# Shaping a nanobody against a Pseudomonas DUF6392 family protein

The binder covered a stretch of beta sheet and its flanking loops on the target, a DUF6392 family protein from Pseudomonas. The strands carried aromatic and charged side chains, one loop was acidic, and another was rich in glycine.

Target sequence: MHTKTIETLTRALGHTYTELTTKGEIPKLPLQPLLKGSDNEDLIMSPAIGVEMWFDTEELKLQQIIISLLPTDEGISIYTGTLPEPFSQITDQAKARSVLGEPHQSLSERVIPGSGGKIFGGWDGYYLDQSKQRRVGFRYTKEKAVCAIGFKLTGKSFI

Starting nanobody: DVQLVESGGGLVQPGGSLRLSCAASGRSIRYRTMGWFRQAPGKEREFVVAINYKGDTDDAVSLEGRFTISRDNAKNTVYLQINSLRPEDTAVYYCASISASRLRFGPFGGEFDYWGQGTLVTVSS

This is the structural model for those sequences.
Amino acid sequence: MHTKTIETLTRALGHTYTELTTKGEIPKLPLQPLLKGSDNEDLIMSPAIGVEMWFDTEELKLQQIIISLLPTDEGISIYTGTLPEPFSQITDQAKARSVLGEPHQSLSERVIPGSGGKIFGGWDGYYLDQSKQRRVGFRYTKEKAVCAIGFKLTGKSFI
Amino acid sequence: DVQLVESGGGLVQPGGSLRLSCAASGRSIRYRTMGWFRQAPGKEREFVVAINYKGDTDDAVSLEGRFTISRDNAKNTVYLQINSLRPEDTAVYYCASISASRLRFGPFGGEFDYWGQGTLVTVSS
């Protein structure tokens, strides 16, 4: 997946699966819950290795894109392609905050419940534009390395 | 929606044991991570123990293995076995739930989204 394609996908946030597939902007792959047979609130497709697109179940609108960069969990495919600027240079929390400033939202380090003691290094989130409708987020390892990048709609209840 | 109802709280003596139950309704817990949290008077809510959909468990290190979670998916219920009870275990105990997709930590995830009302455990002296 090329840098230009990732940029195009971020503009796809909020559009429906039907709109995106009809226009040829994403491949027509089946949407699946993370666990087959579950009552999850999210339906997922992977247009490329290490890239996931998450759709809501009610309107099939694209809510989140996740790019996995480090193998932090069992069965996680890793994206090895290029990233658009400035994300290509952001490899840890110190760099994210140096390049982007103080995060607009964040979650601190904690143990991942049910993981056998794995440490979640938290995340930092930033608005992508003045409308504050889209966010970019950086998930960290315990060592504060960026292990995933996400692009997400802010949502209705975000204050 | 998942509704969670805790039961089994009460007064116990130090060194005793207690089993709490958390009955879930509205949705199956089969593919969810379930957890127990507690809140003592004047303190913040703290993590106790969790079990994922595969049956793997973990607990807070400070609890020294005295708390054991189990699940019965057929009854849509989780349990908390508390052994060697101490006065500092006095708290309201809460059952909580998170879907596997929300627990899988992309940015912006990792918080339990459904909570019960709590059940009080009092350890007398």

All structures and binding outcomes here were computed rather than measured. Numbering ran sequentially along each chain, without an antibody scheme. Each mutant was built on the best design so far, called the template.

## CDR2 and the glycine-rich loop

With D58N applied, predicted binding was enhanced. In CDR2, the aspartate had hydrogen-bonded to the backbone of target G114, S115 and G116. Asparagine kept the G114 and S115 bonds and settled against target V111 and P113, while binder F47 also reached P113. A neutral amide may have suited these nonpolar neighbours better. This mutant became the template.

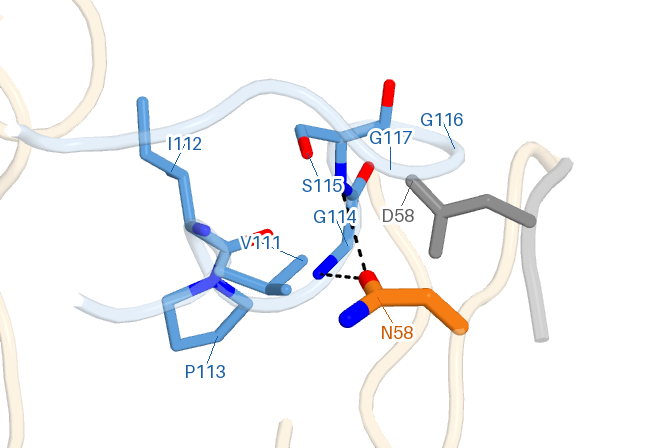
D58N beside target V111 to G117, with the old side chain gray, the new one orange and target residues blue. The close-ups each come from a single predicted structure, whose polar contacts are dashed; the text goes by what most predictions agree on, which may be fewer bonds.

In the presence of N58D+F105S, modelled binding appeared diminished. Restoring aspartate gave up the packing with target V111 and P113, and serine in CDR3 kept phenylalanine's contact with target W54 but lost I66. Either loss could have mattered.

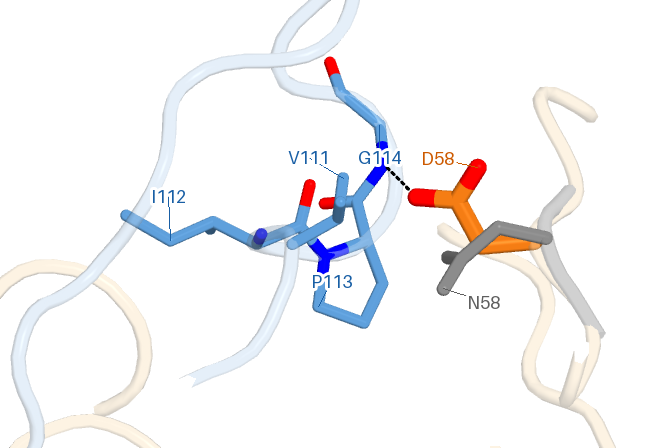
N58D near target V111 to G114, with the old binder laid onto the new pose.

## CDR1, CDR3 and the flanking loops

Upon R32L+F112L, the complex was predicted to form less readily. Binder R32 in CDR1 had only grazed target N40, whereas F112 in CDR3 had rested on target P113. Neither leucine held a contact, and binder R102 lost its salt bridge to target D42. Aromatic rings stack well on proline, making F112 a plausible, though unisolated, loss.

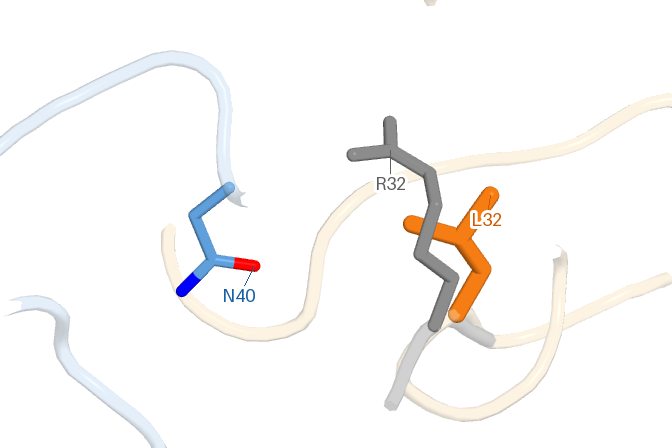
R32L beside target N40.

Against the target, S99Y+F112Y was predicted to perform far worse than the template. Binder S99 in CDR3 had brushed target D42, and binder F112 had covered target P113. The mutant could not be placed reliably, so its contacts offered no explanation.

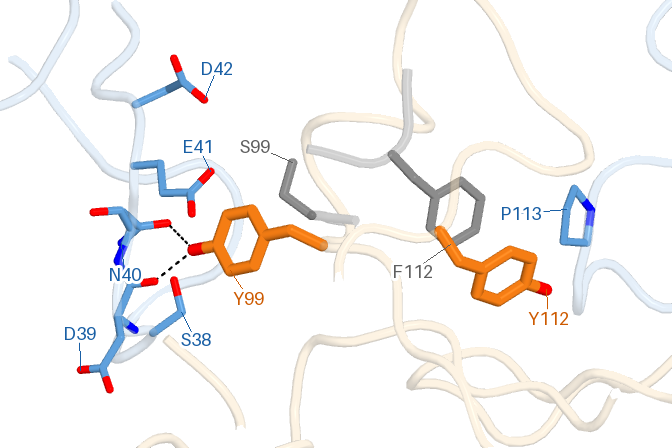
S99Y+F112Y with target S38 to D42 and P113.

R102D+R104S sharply reduced computed affinity. These CDR3 arginines had formed salt bridges with target D42 and E52, respectively. No dependable pose emerged, but reversing one charge and removing another probably suited this acidic surface poorly.

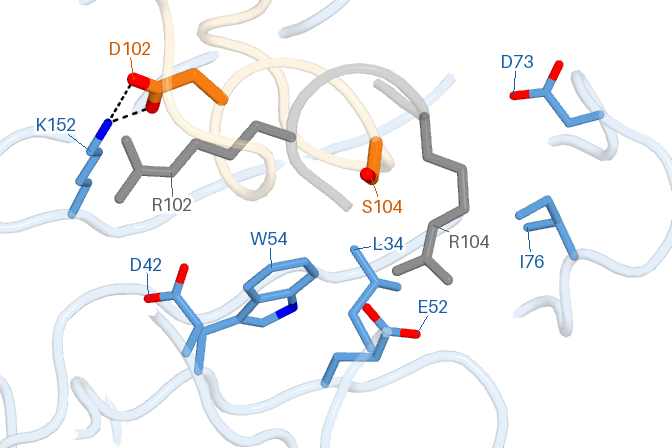
R102D+R104S near target D42, E52 and W54.

N58R+R104S tended to worsen predicted binding. Arginine at binder position 58 lost the backbone hydrogen bonds and only skimmed target V111 and P113, while serine at 104 gave up the bridge to target E52. The binder shifted, perhaps because both anchors had loosened.

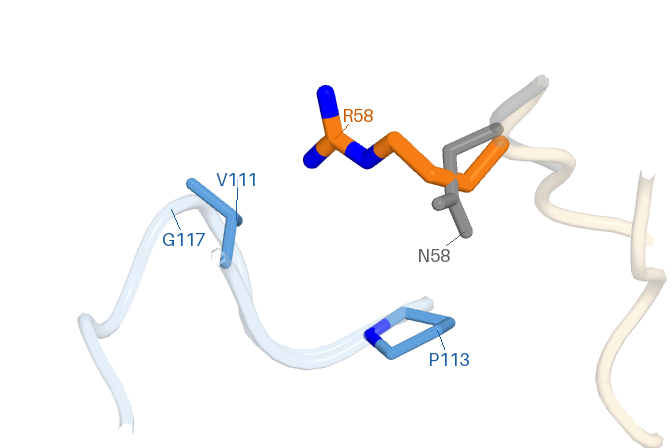
N58R near target V111, P113 and G117, with the old binder laid onto the new pose.

With N58V+S99M applied, predicted binding was greatly reduced. Valine lacked the amide that had bonded to target G114 and S115, and methionine added bulk where serine had lain near target D42. The pose was too uncertain to confirm either explanation.

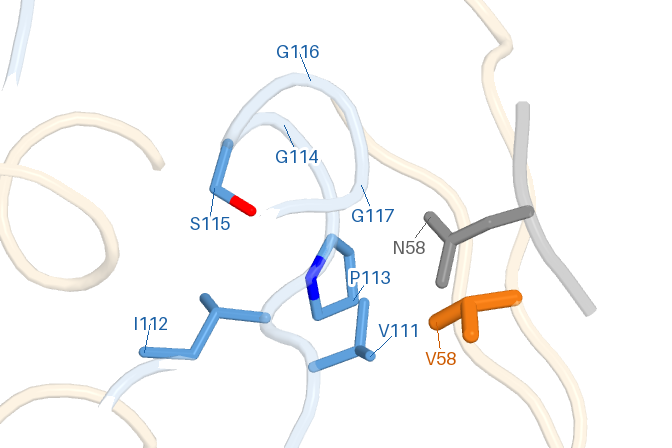
N58V beside target V111 to G117.

## CDR3 across the sheet

In the presence of F105G+P107I, modelled binding appeared enhanced. Binder position 105 traded packing on target W54 and I66 for a backbone hydrogen bond to target Q64. Isoleucine at 107 reached target G150, where the template's proline had held no stable contact. Both changes may have freed the backbone to fit the sheet, and both entered the template.

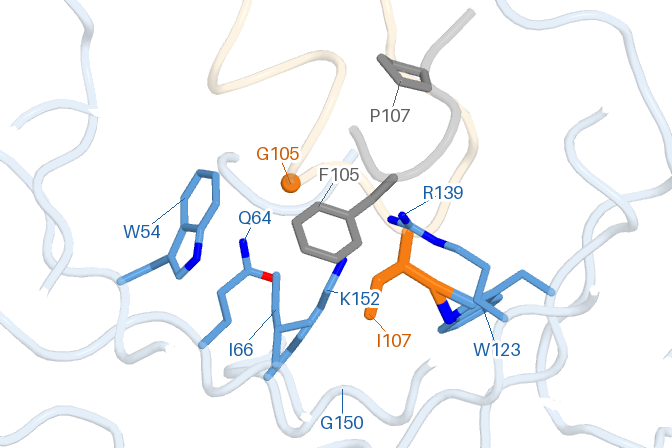
F105G+P107I near target W54, Q64, I66 and G150, with the old binder laid onto the new pose.

Upon R104S+G105S, the complex was predicted to form far less readily. Binder R104 had touched target L34, paired with E52 and bonded through its backbone to R139; serine merely grazed R139. Binder position 105 exchanged its bond to target Q64 for contact with W54, apparently poor compensation.

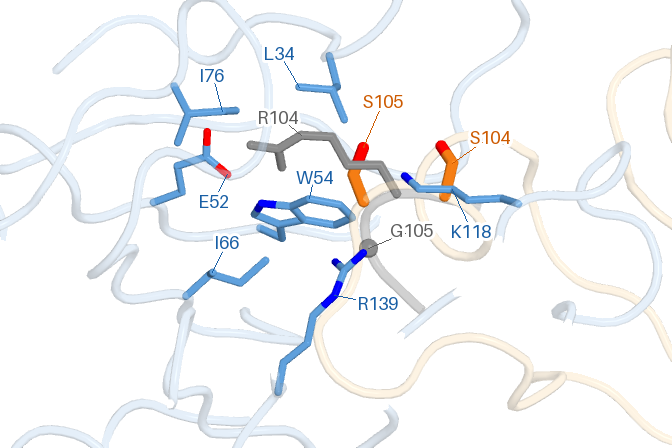
R104S+G105S near target L34, E52, W54 and R139.

Against the target, G110M performed about on par with the template in the predictions. Glycine had made no lasting contact, while methionine lay against target L107, I112 and F120. This reasonable hydrophobic match brought no clear gain, and the template stood.

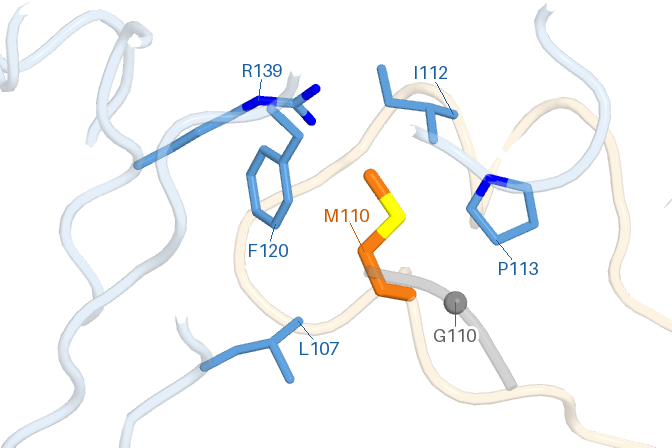
G110M beside target L107, I112 and F120.

N52Y+I107Y strongly reduced computed affinity. In CDR2, tyrosine touched target G114 and S115 but lost asparagine's hydrogen bond to G114. In CDR3, position 107 left target G150 for target L107. The rings may have been too large for sites so near the target's backbone.

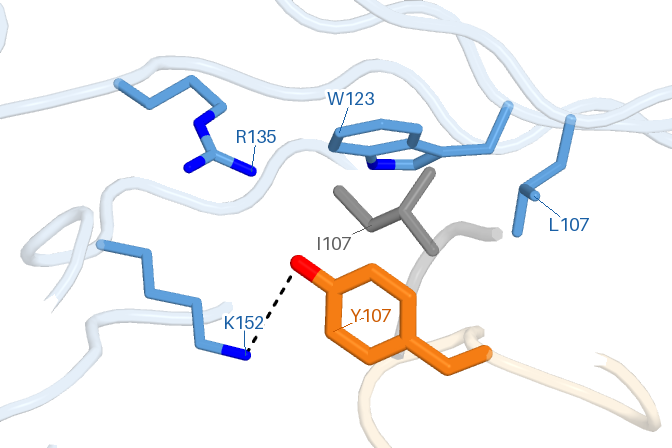
I107Y near target L107, W123, R135 and K152, with the old binder laid onto the new pose.

## Charged residues on the strands

R104L tended to worsen predicted binding. Leucine lost the contacts with target L34, E52 and R139 and met S115 instead as the pose shifted. This single change isolated the value of arginine, probably including its pairing with target E52.

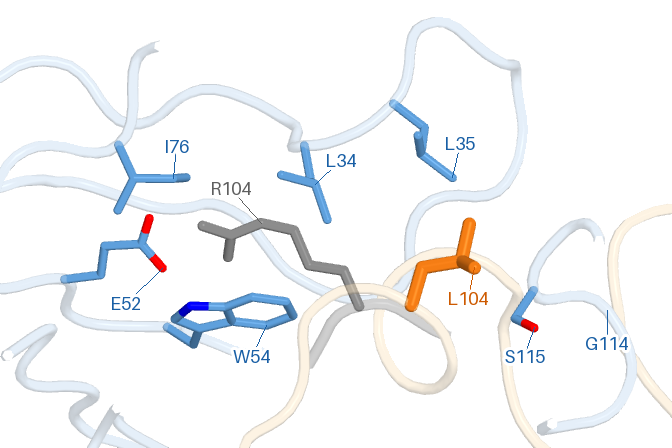
R104L with target L34, E52 and S115.

With R104H+Y114A applied, predicted binding was reduced. Histidine, shorter and mostly uncharged, lost the bridge to target E52 and scarcely reached I112 and R139. Binder Y114 had only brushed target E41 and alanine held no contact, so position 104 was the likelier cause.

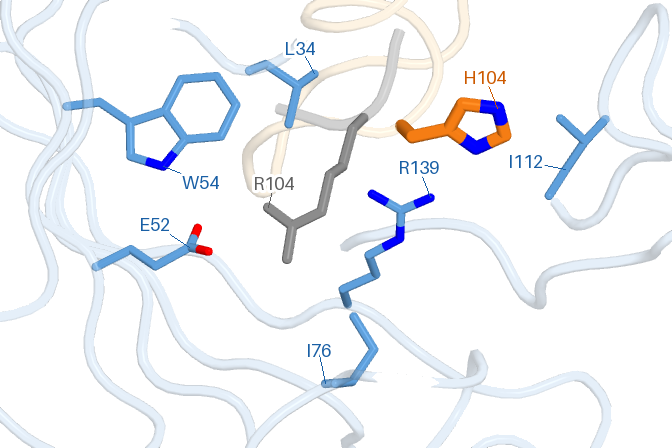
R104H near target E52, I112 and R139.

In the presence of G109D, modelled binding appeared essentially unaffected. Glycine had skimmed target P113, whereas aspartate paired with target K152 and touched F158. The cost of stripping water from the charges may have offset the salt bridge. The change was not kept.

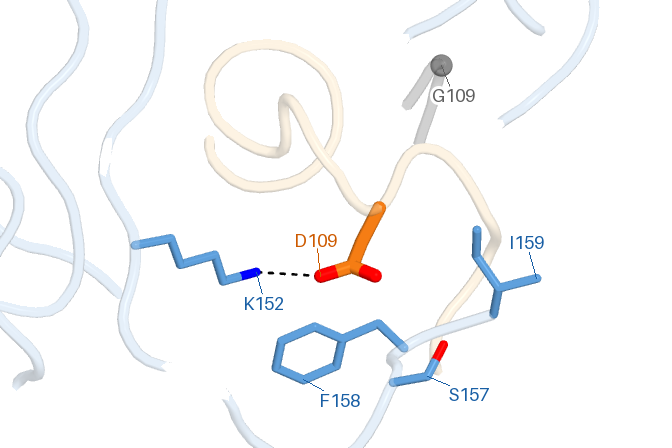
G109D near target K152 and F158, with the old binder laid onto the new pose.

## Around the edges of the sheet

Upon S99Q+D113W, the complex was predicted to form about as readily. Binder position 99 moved its hydrogen bond from target E41 to the backbone of N40. Tryptophan removed a negative charge near target E41 and rested on target P113. Contacts lost with target L35, I112 and G116 may have cancelled these benefits, and the template remained.

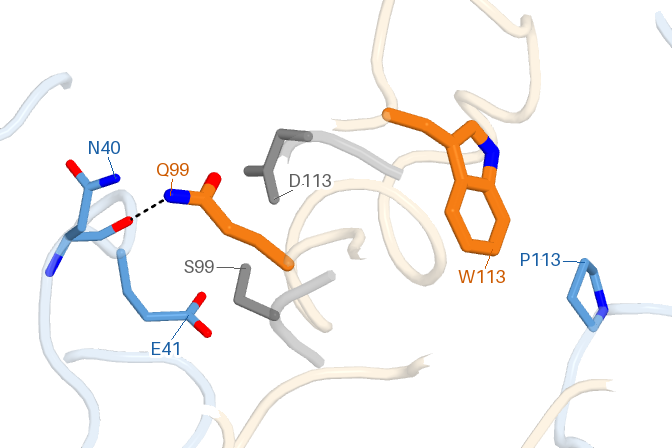
S99Q+D113W with target N40, E41 and P113.

R32L+G106D enhanced computed affinity. Leucine gave up the salt bridge that binder R32 now made with target E41. Aspartate in CDR3 kept glycine's backbone bond to target R139, paired with K152 and touched F158, while binder T33 and L103 gained contact with target P113. The contacts pointed to G106D, although it was never tested alone. Both changes entered the template.

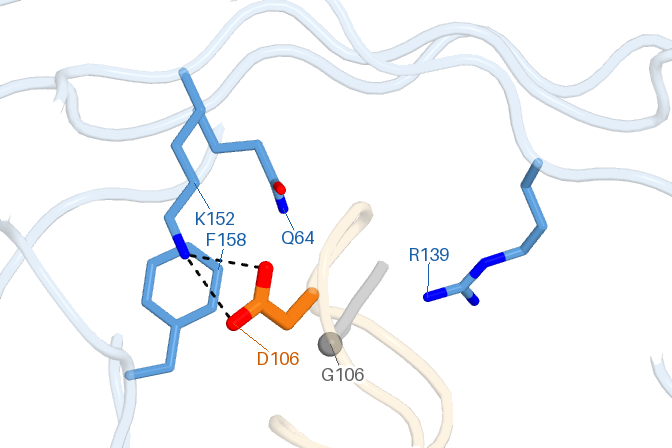
G106D among target Q64, R139, K152 and F158.

Against the target, T33R was predicted to perform worse than the template. In CDR1, arginine replaced threonine's packing on target P113 with a bond to its backbone and contact with G114. Binder N52 lost its hold on target G114, suggesting that the longer side chain had displaced a useful interaction.

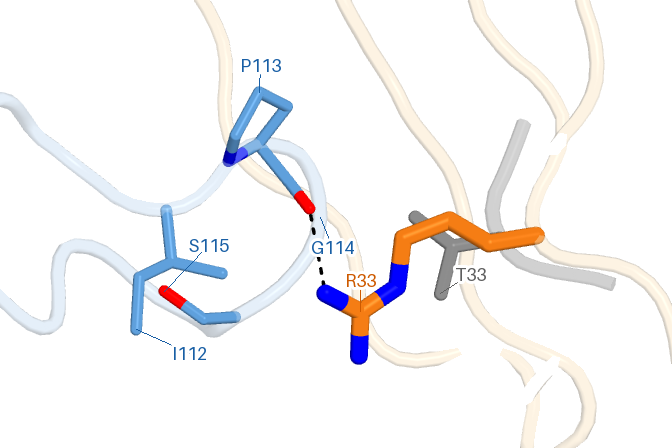
T33R beside target I112 to S115.

D56G+G110M tended to improve predicted binding. Position 56 in CDR2 only grazed target G114 before and after, while methionine turned glycine's faint contacts into packing with target R110, I112 and F120. Because G110M alone had been neutral on an earlier template, the gain may have depended on D56G or the intervening changes. Both were kept.

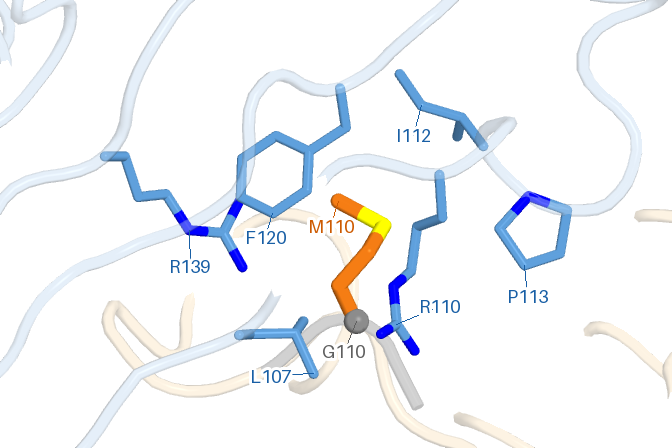
G110M near target R110, I112 and F120.

## The whole interface

The best design carried R32L+D56G+D58N+F105G+G106D+P107I+G110M. It was predicted to bind far better than the starting nanobody, with a confidently modelled interface.

Final sequence: DVQLVESGGGLVQPGGSLRLSCAASGRSIRYLTMGWFRQAPGKEREFVVAINYKGGTNDAVSLEGRFTISRDNAKNTVYLQINSLRPEDTAVYYCASISASRLRGDIFGMEFDYWGQGTLVTVSS

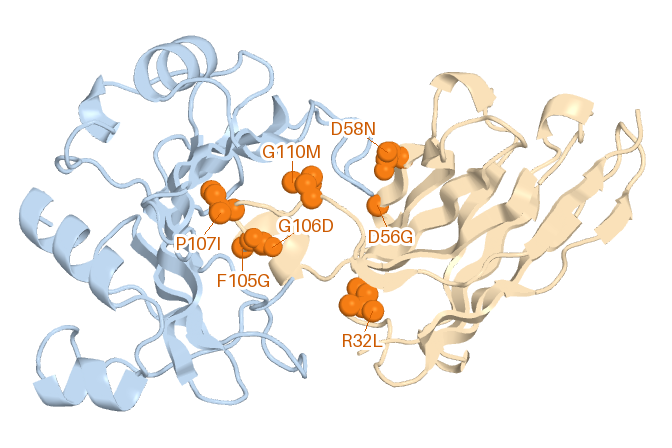
The final complex, with the target pale blue, the binder pale orange and side chains that differ from the start as orange spheres.

On the sheet, the predictions favored a long positive side chain at binder position 104, arginine, facing target E52. They also favored binder G105 bonding to target Q64, acidic D106 beside target K152, and hydrophobic I107 and F108 over target G137 and its neighbours. Along the glycine-rich loop, they favored binder amides N52 and N58 for backbone hydrogen bonds, with T33, A50 and F112 around target P113 and binder M110 nearby. At the acidic loop, binder R27 and Y31 supplied charge and packing, though neither was varied.

The predictions disfavored every mutant that replaced binder R104, N58 or F112, as well as arginine at 33 and paired tyrosines at 52 and 107, although most of this evidence came from combined changes. Extra contacts alone did not ensure better predicted binding, and the favored designs all preserved the salt bridge to target E52 and the hydrogen bonding to target G114.